The target was a tail assembly chaperone from Xenorhabdus.

Target sequence: MVRFDSFSTYKPHNAIEGVAYLVSSDKQDWYECQKLFASDTLKICFDENWVIRAFSYDVSALFPIGLSIAEIEREEVPDGFGWEQDWIYLNGKISLKIPSSEELRQQAESRKRQLLRAANEKIDICQDAVNLELATEAERSVLTQWRHYRVLLNRVDCSDAPDVDWPEQPE

Starting minibinder: MIITRFEDGSVLAMVDVHPEDLEAFEDFIDENDLVPFLQLKPEDDEDENRSRFFVNIDGLSPEEIEEIIEELRELLGQ

Here is the predicted structure of the unmutated complex.
Amino acid sequence: MVRFDSFSTYKPHNAIEGVAYLVSSDKQDWYECQKLFASDTLKICFDENWVIRAFSYDVSALFPIGLSIAEIEREEVPDGFGWEQDWIYLNGKISLKIPSSEELRQQAESRKRQLLRAANEKIDICQDAVNLELATEAERSVLTQWRHYRVLLNRVDCSDAPDVDWPEQPE
Amino acid sequence: MIITRFEDGSVLAMVDVHPEDLEAFEDFIDENDLVPFLQLKPEDDEDENRSRFFVNIDGLSPEEIEEIIEELRELLGQ
């Protein structure tokens, strides 16, 4: 199983103008490394946190600057592997990246902030109409609904994300 | 086209450029202030007329980066 770690840029003796060069932590040139990979394996580039950042069956289509590279037998590539989700390479295996509890909490907090911003915008528009004595009966009803929603939304607790009780948004 | 996406949001795009597309590719690079670099061809490579470039795209919003990627796909048919 071929693997090279932590490529960085360098300038070899007699470098060709316009060509970029990489060297691994083990002092192996990237163009020489390419020759060692099997033709029918998947090559994967991954970062310090094992997150896969690029992949190809054609090793020459990859340029692992700041990354590590390994090959995986075609039969060991998981079903559904691709760009729709984050994947990691650890202990010779590709697996889905599971968000940590803290990452999930931050995502929920971000969603709460977005929803509050949208609610504030709706309320401001309707409140202006009420304050100027221009509000329709519909606008007064919408204002009440959105203010109730904002109260509930502000009370949302994200500490147990992704299990968060989101209030129902007004129509 | 193979895209490498880094944690900081920057992107490295691999593109194959045939001679008939080289002028358009160079114009696109200049228009977007990009800097390509060429891959060293293997010694045993069959005589192909294509050149393989890697283009670093950084310092832009995610939306702008995706627009550049899509324009490259259309320009080169990739």

All structures and binding outcomes here were computed predictions, not measurements.

## Variant 1: L40A

L40A shortened a binder loop leucine that lay against the target's Tyr31. The variant was neither a better nor a poorer predicted binder than the starting design, which remained the incumbent. Ala40 still touched Tyr31 and added a backbone hydrogen bond to it, while binder Leu38 lost contact with target Val19. The leucine's bulk appeared dispensable.

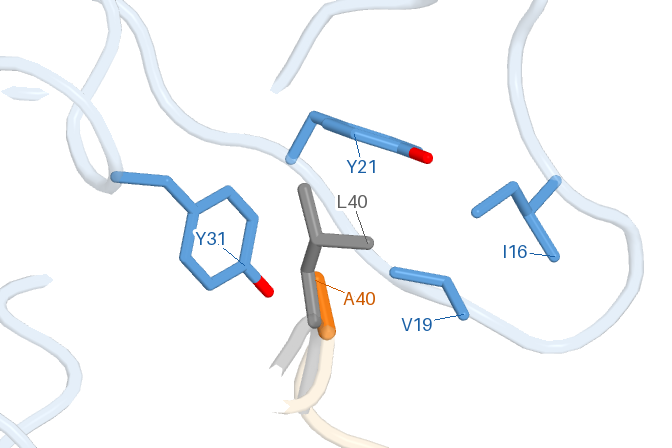
L40A, with the old side chain in gray, the new in orange, and target Ile16, Val19, Tyr21 and Tyr31 in blue. The close-ups each come from a single predicted structure, whose polar contacts are dashed; only those that persist from model to model count as bonds in the text.

## Variant 2: F6H

In the binder's first strand, F6H replaced a ring resting on target Ile65 and Leu67. Predicted binding was about the same, and the change was dropped. His6 kept the Leu67 contact and hydrogen-bonded to Ile65's backbone, but binder Arg5 lost its backbone bond to target Arg53. Gains and losses may have cancelled.

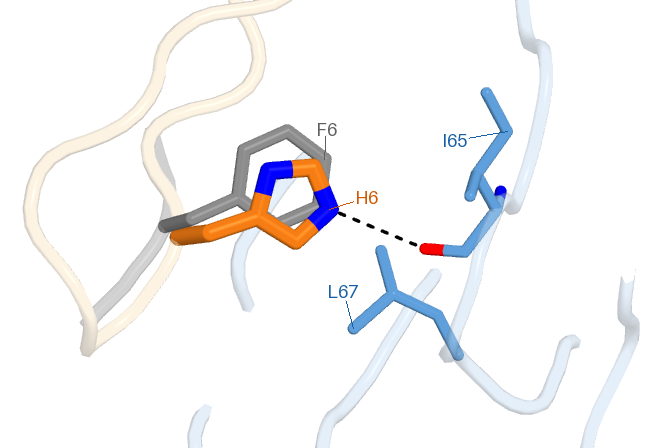
F6H beside target Ile65 and Leu67.

## Variant 3: M14V

M14V put a short, branched residue in the binder's second strand, where methionine touched target Ala61. The result was a comparable predicted binder, so Met14 stayed. Valine also reached Ala61, perhaps all this position needed, although binder Phe54 lost contact with target Ala61 and Leu62.

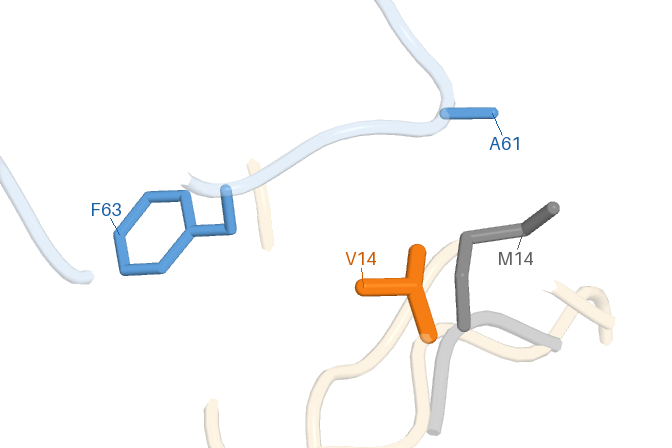
M14V with target Ala61 and Phe63.

## Variant 4: I2V

I2V trimmed a methyl group from a first-strand binder residue that only grazed target Phe55, Ser56, Ala61 and Leu62. This was a better predicted binder and became the incumbent. Val2 settled against Ser56 and Ala61, and binder Arg5 gained contact with target Trp83. Valine retains the branching that suits a strand, and its smaller size may have let this strand sit closer.

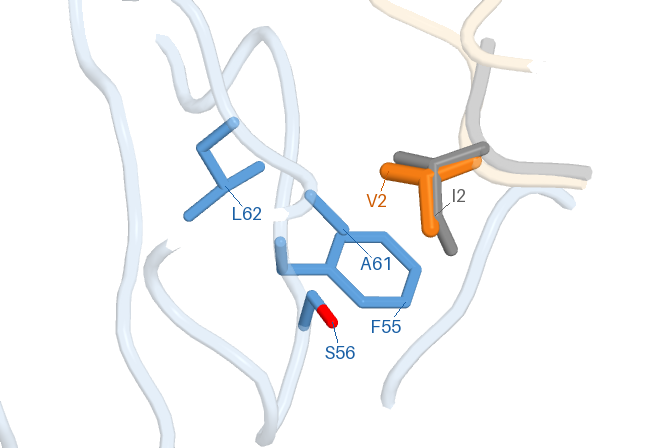
I2V among target Phe55, Ser56, Ala61 and Leu62.

## Variant 5: L12V

Leu12, in the binder's second strand, leaned on target Phe63 before L12V shortened it. The variant proved a poorer predicted binder and was set aside. Val12 made no lasting target contact, and binder Phe37 also lost Phe63. Leucine's extra reach was probably needed to cover that hydrophobic ring.

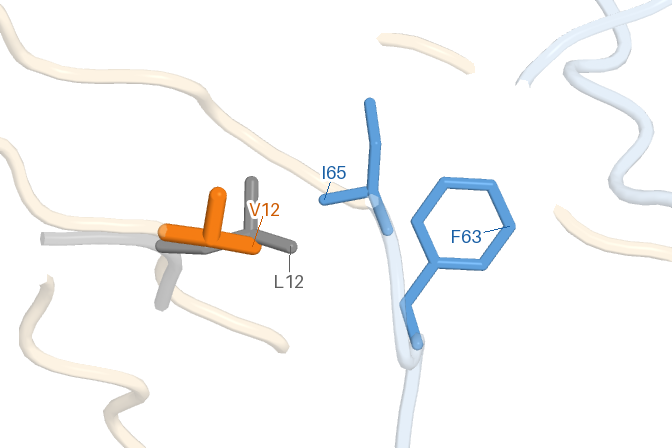
L12V near target Phe63 and Ile65.

## Variant 6: M14Y

M14Y placed an aromatic ring where the binder's second-strand methionine met target Ala61. As a predicted binder it was level with the incumbent, which stood. Tyr14 kept that contact, suggesting tolerance of size here. Binder Arg52 lost its salt bridge to target Asp58 and its bond to Ser60's backbone, without evident net cost.

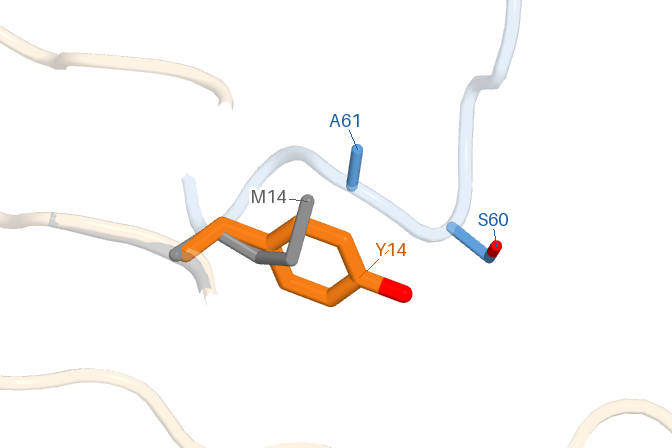
M14Y next to target Ser60 and Ala61.

## Variant 7: D33G

D33G removed the side chain of a binder loop aspartate with no persistent target contact. Predicted binding hardly moved, and Asp33 was retained. Glycine did not engage the target either, so charge and flexibility here probably mattered little to the interface.

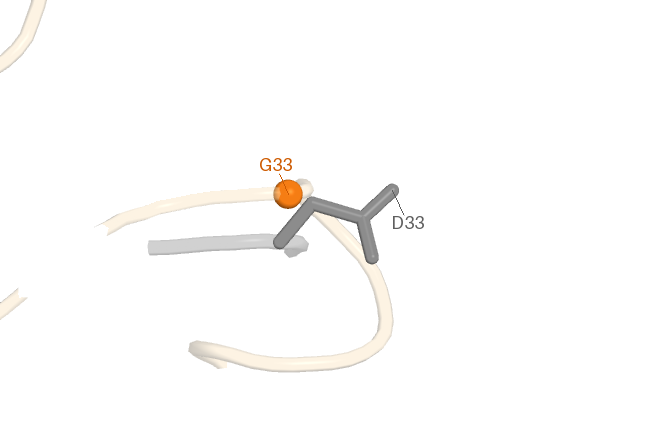
D33G, with no target residue near enough to draw.

## Variant 8: R52W

R52W replaced the binder's third-strand arginine, which formed a salt bridge with target Asp58 and hydrogen bonds with Ser60's side chain and backbone. A poorer predicted binder resulted, and Arg52 stayed. Trp52 found no stable partner, and binder Val2 and Phe54 lost some packing. The rigid ring probably could not reproduce arginine's polar contacts.

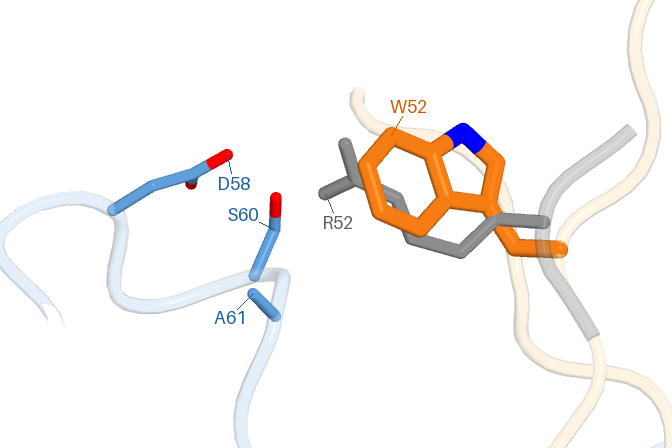
R52W with target Asp58, Ser60 and Ala61.

## Variant 9: F54V

F54V removed a third-strand binder ring spanning target Ala61, Leu62 and Phe63. The variant was a similar predicted binder and was not adopted. Val54 touched only Phe63, but binder Met14 gained contacts with Leu62 and Phe63, which may have compensated.

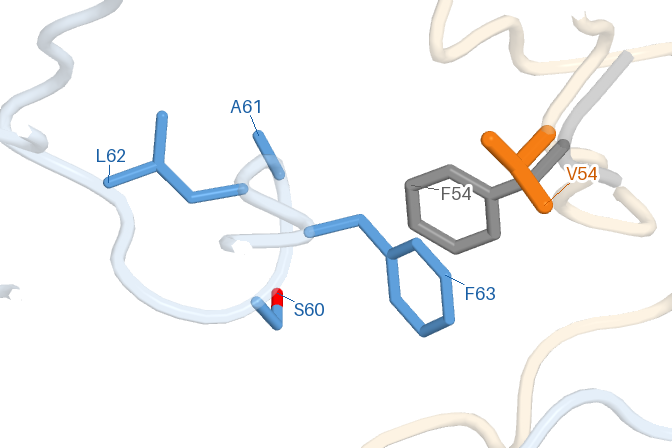
F54V beside target Ser60, Ala61, Leu62 and Phe63.

## Variant 10: L38R

L38R introduced a long, charged side chain at a binder loop position whose backbone hydrogen-bonded to that of target Gly18. It gave a better predicted binder, and the new incumbent carried both I2V and L38R. Arg38 kept that bond and added a backbone bond to target Ala20. Next door, binder Gln39 gained hydrogen bonds to target Trp30 and Gln34 and contact with Phe63. The benefit probably came from a better-seated loop, since the arginine formed no salt bridge.

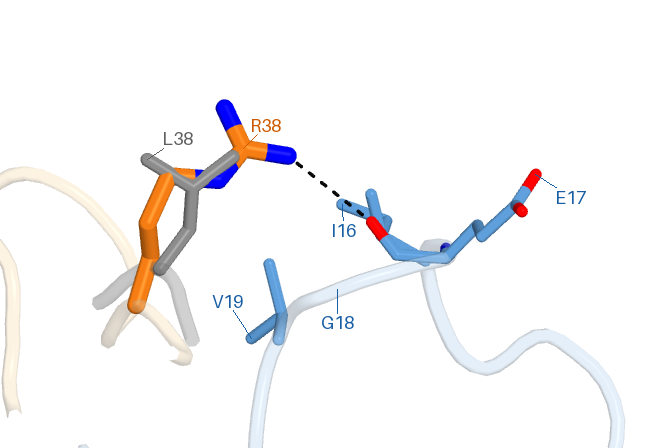
L38R alongside target Ile16, Glu17, Gly18 and Val19.

## Variant 11: R52D

R52D reversed the charge of binder Arg52, which paired with target Asp58, hydrogen-bonded to Ser60 and touched Ala61. This was a far poorer predicted binder and was discarded. Asp52 held none of those contacts, and binder Gln39 lost its bonds to target Trp30 and Gln34. Like tryptophan, aspartate gave up arginine's interactions, and repulsion from Asp58 plausibly added to the cost.

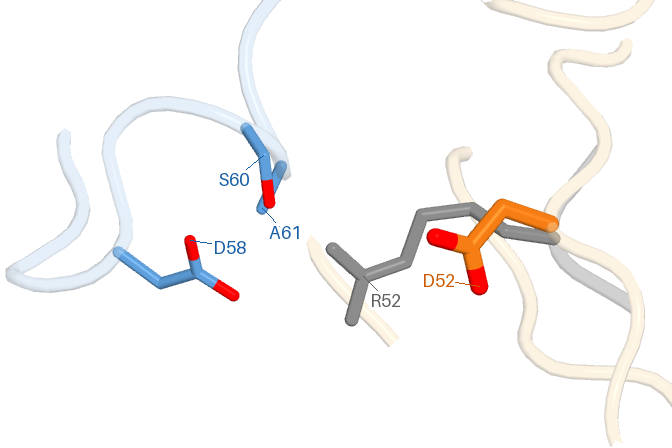
R52D near target Asp58, Ser60 and Ala61.

## Variant 12: F37M

F37M exchanged a binder loop ring, lying against target Ala20 and Phe63, for a flexible hydrophobic chain. Predicted binding was essentially unchanged, so Phe37 remained. Met37 covered the same residues, suggesting that aromaticity was unnecessary. The bonds from binder Arg38 to target Gly18 and from binder Gln39 to target Trp30 disappeared, while binder Arg52 regained its bond to the backbone of target Ser60.

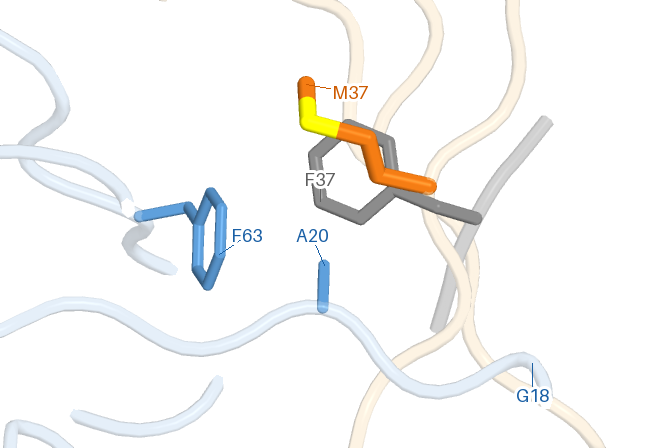
F37M with target Gly18, Ala20 and Phe63.

## Variant 13: Q39K

Q39K altered the binder loop glutamine that hydrogen-bonded to target Trp30, Gln34 and the backbones of Ser60 and Leu62, while nestling against Tyr31 and Phe63. Lysine made a poorer predicted binder and was not kept. It touched Tyr31 and Ser60 but formed none of those bonds. An amide both donates and accepts hydrogen bonds, which likely suited this site better than a charged group that only donates.

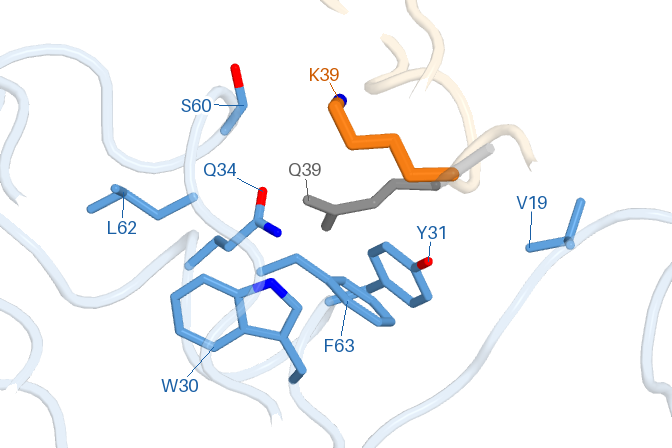
Q39K among target Trp30, Tyr31, Gln34, Ser60, Leu62 and Phe63.

## Variant 14: I3L

I3L moved the branch point of a first-strand binder residue that just brushed target Arg53, Ala54 and Trp83. The variant was no better or poorer as a predicted binder, leaving the incumbent in place. Leu3 remained equally peripheral, which probably explained the indifference.

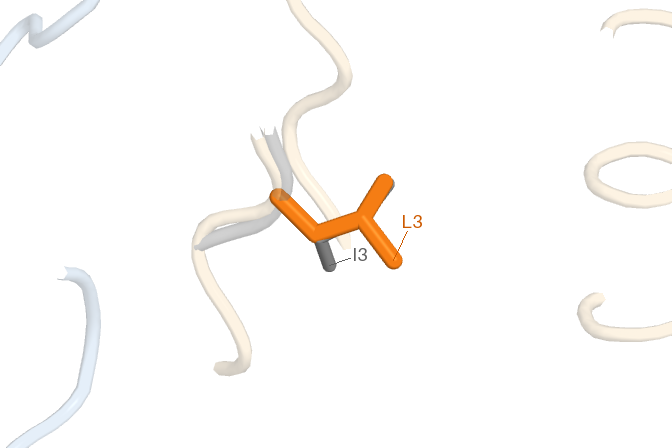
I3L, with no target residue within drawing range.

## Variant 15: Q39D

Q39D put a shorter, acidic residue in place of binder Gln39, whose hydrogen bonds linked target Trp30 and Gln34 with the Ser60 and Leu62 backbones. The outcome was a much poorer predicted binder, and glutamine stayed. Asp39 retained only contact with target Tyr31. Like lysine, it lost the network, and its short reach and a poorly satisfied negative charge may have deepened the penalty.

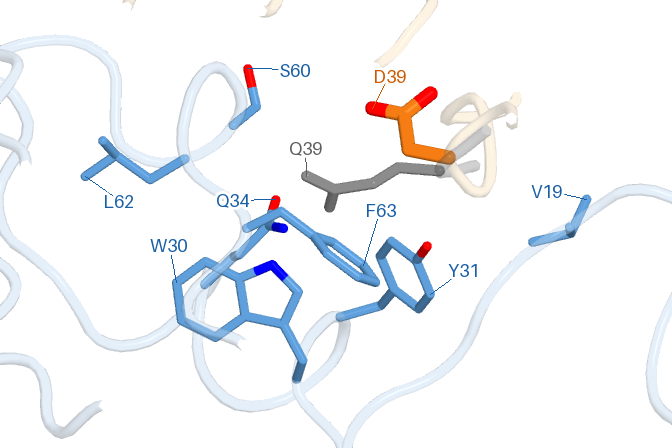
Q39D among target Trp30, Tyr31, Gln34, Ser60, Leu62 and Phe63.

## Variant 16: R38H

R38H replaced the binder loop arginine whose backbone paired with target Gly18 and Ala20. The two designs were comparable predicted binders, and Arg38 was retained. His38 preserved the pairing, although binder Gln39 lost its bond to target Ser60. Because histidine is mostly neutral, this supported the idea that backbone placement mattered more than positive charge.

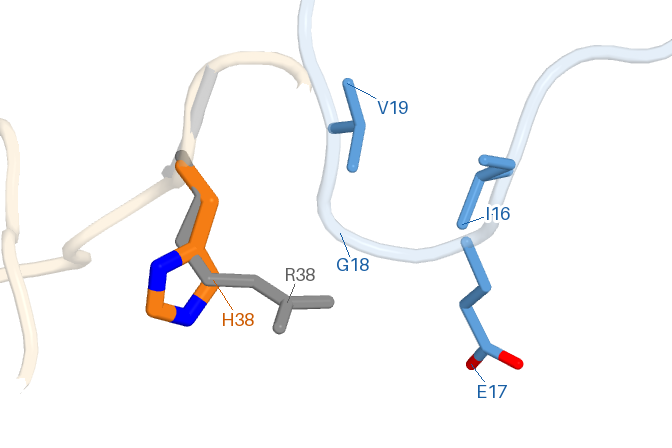
R38H alongside target Ile16, Glu17, Gly18 and Val19.

## Variant 17: F54M

F54M substituted a flexible chain for the binder's third-strand ring over target Ala61, Leu62 and Phe63. It yielded a poorer predicted binder, so Phe54 stayed. Met54 touched only Phe63, but so had the tolerated valine. This time binder Met14 gained no compensating contacts, and binder Gln39 lost bonds to target Trp30 and Gln34 that the earlier incumbent had lacked. These indirect effects may explain the difference, though the backgrounds were not the same.

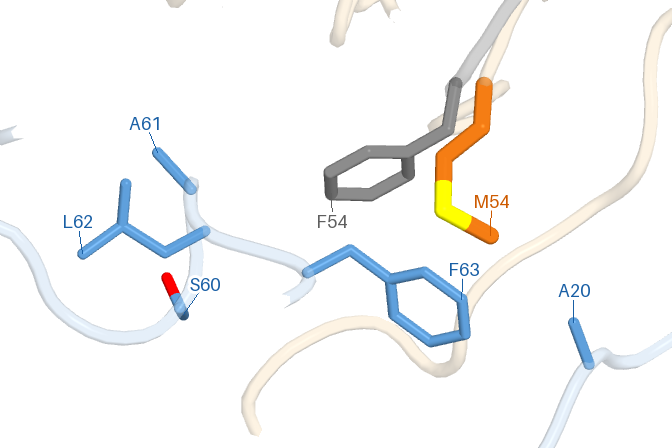
F54M with target Ala20, Ser60, Ala61, Leu62 and Phe63.

## Variant 18: E64D

E64D shortened a glutamate in the binder's second helix that made only glancing contact with target Arg117. Predicted binding held about steady, and the change was not carried forward. Asp64 had no sustained contact, while binder Glu63 gained a salt bridge to Arg117. Position 64 seemed to contribute little.

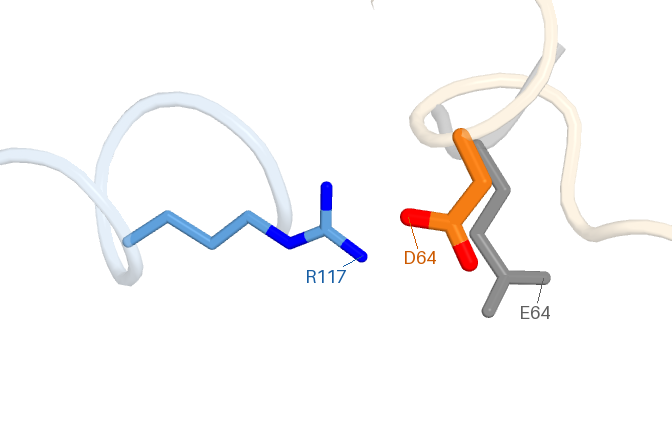
E64D near target Arg117.

## The final design and the target's preferences

The best design carried I2V and L38R and was a far better predicted binder than the start, with a confidently modelled interface.

Final sequence: MVITRFEDGSVLAMVDVHPEDLEAFEDFIDENDLVPFRQLKPEDDEDENRSRFFVNIDGLSPEEIEEIIEELRELLGQ

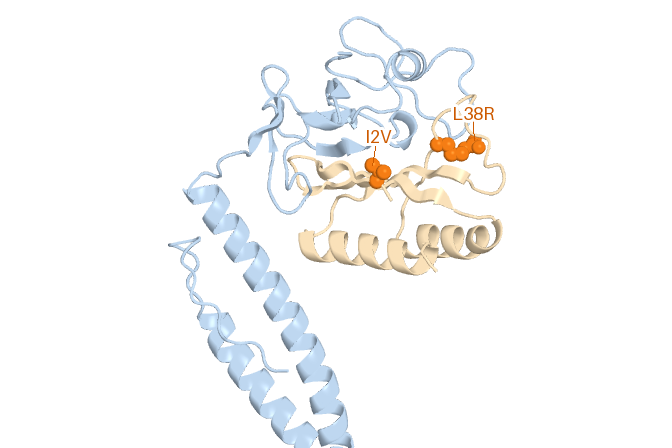
The final complex, with the target in pale blue, the binder in pale orange, and the changed side chains, Val2 and Arg38, as orange spheres.

The predictions favored two polar anchors on the binder: glutamine at 39, bonding to target Trp30, Gln34 and the Ser60 and Leu62 backbones, and arginine at 52, facing target Asp58 and Ser60. They also favored a compact valine at 2, against target Ser56 and Ala61, and arginine or histidine at 38, with its backbone paired to target Gly18 and Ala20.

Around target Phe63, the preference was for hydrophobic cover from the binder: leucine at 12, phenylalanine or methionine at 37, and phenylalanine at 54, where valine was tolerated in an earlier background. Binder positions 3, 6, 14, 33, 40 and 64 accepted the changes tried without benefit. The final salt bridges from binder Glu63 and Glu67 to target Arg113 and Arg117 were never tested directly.

The predictions argued against valine at 12, lysine at 39, tryptophan at 52 and methionine at 54, and most strongly against aspartate at either polar anchor.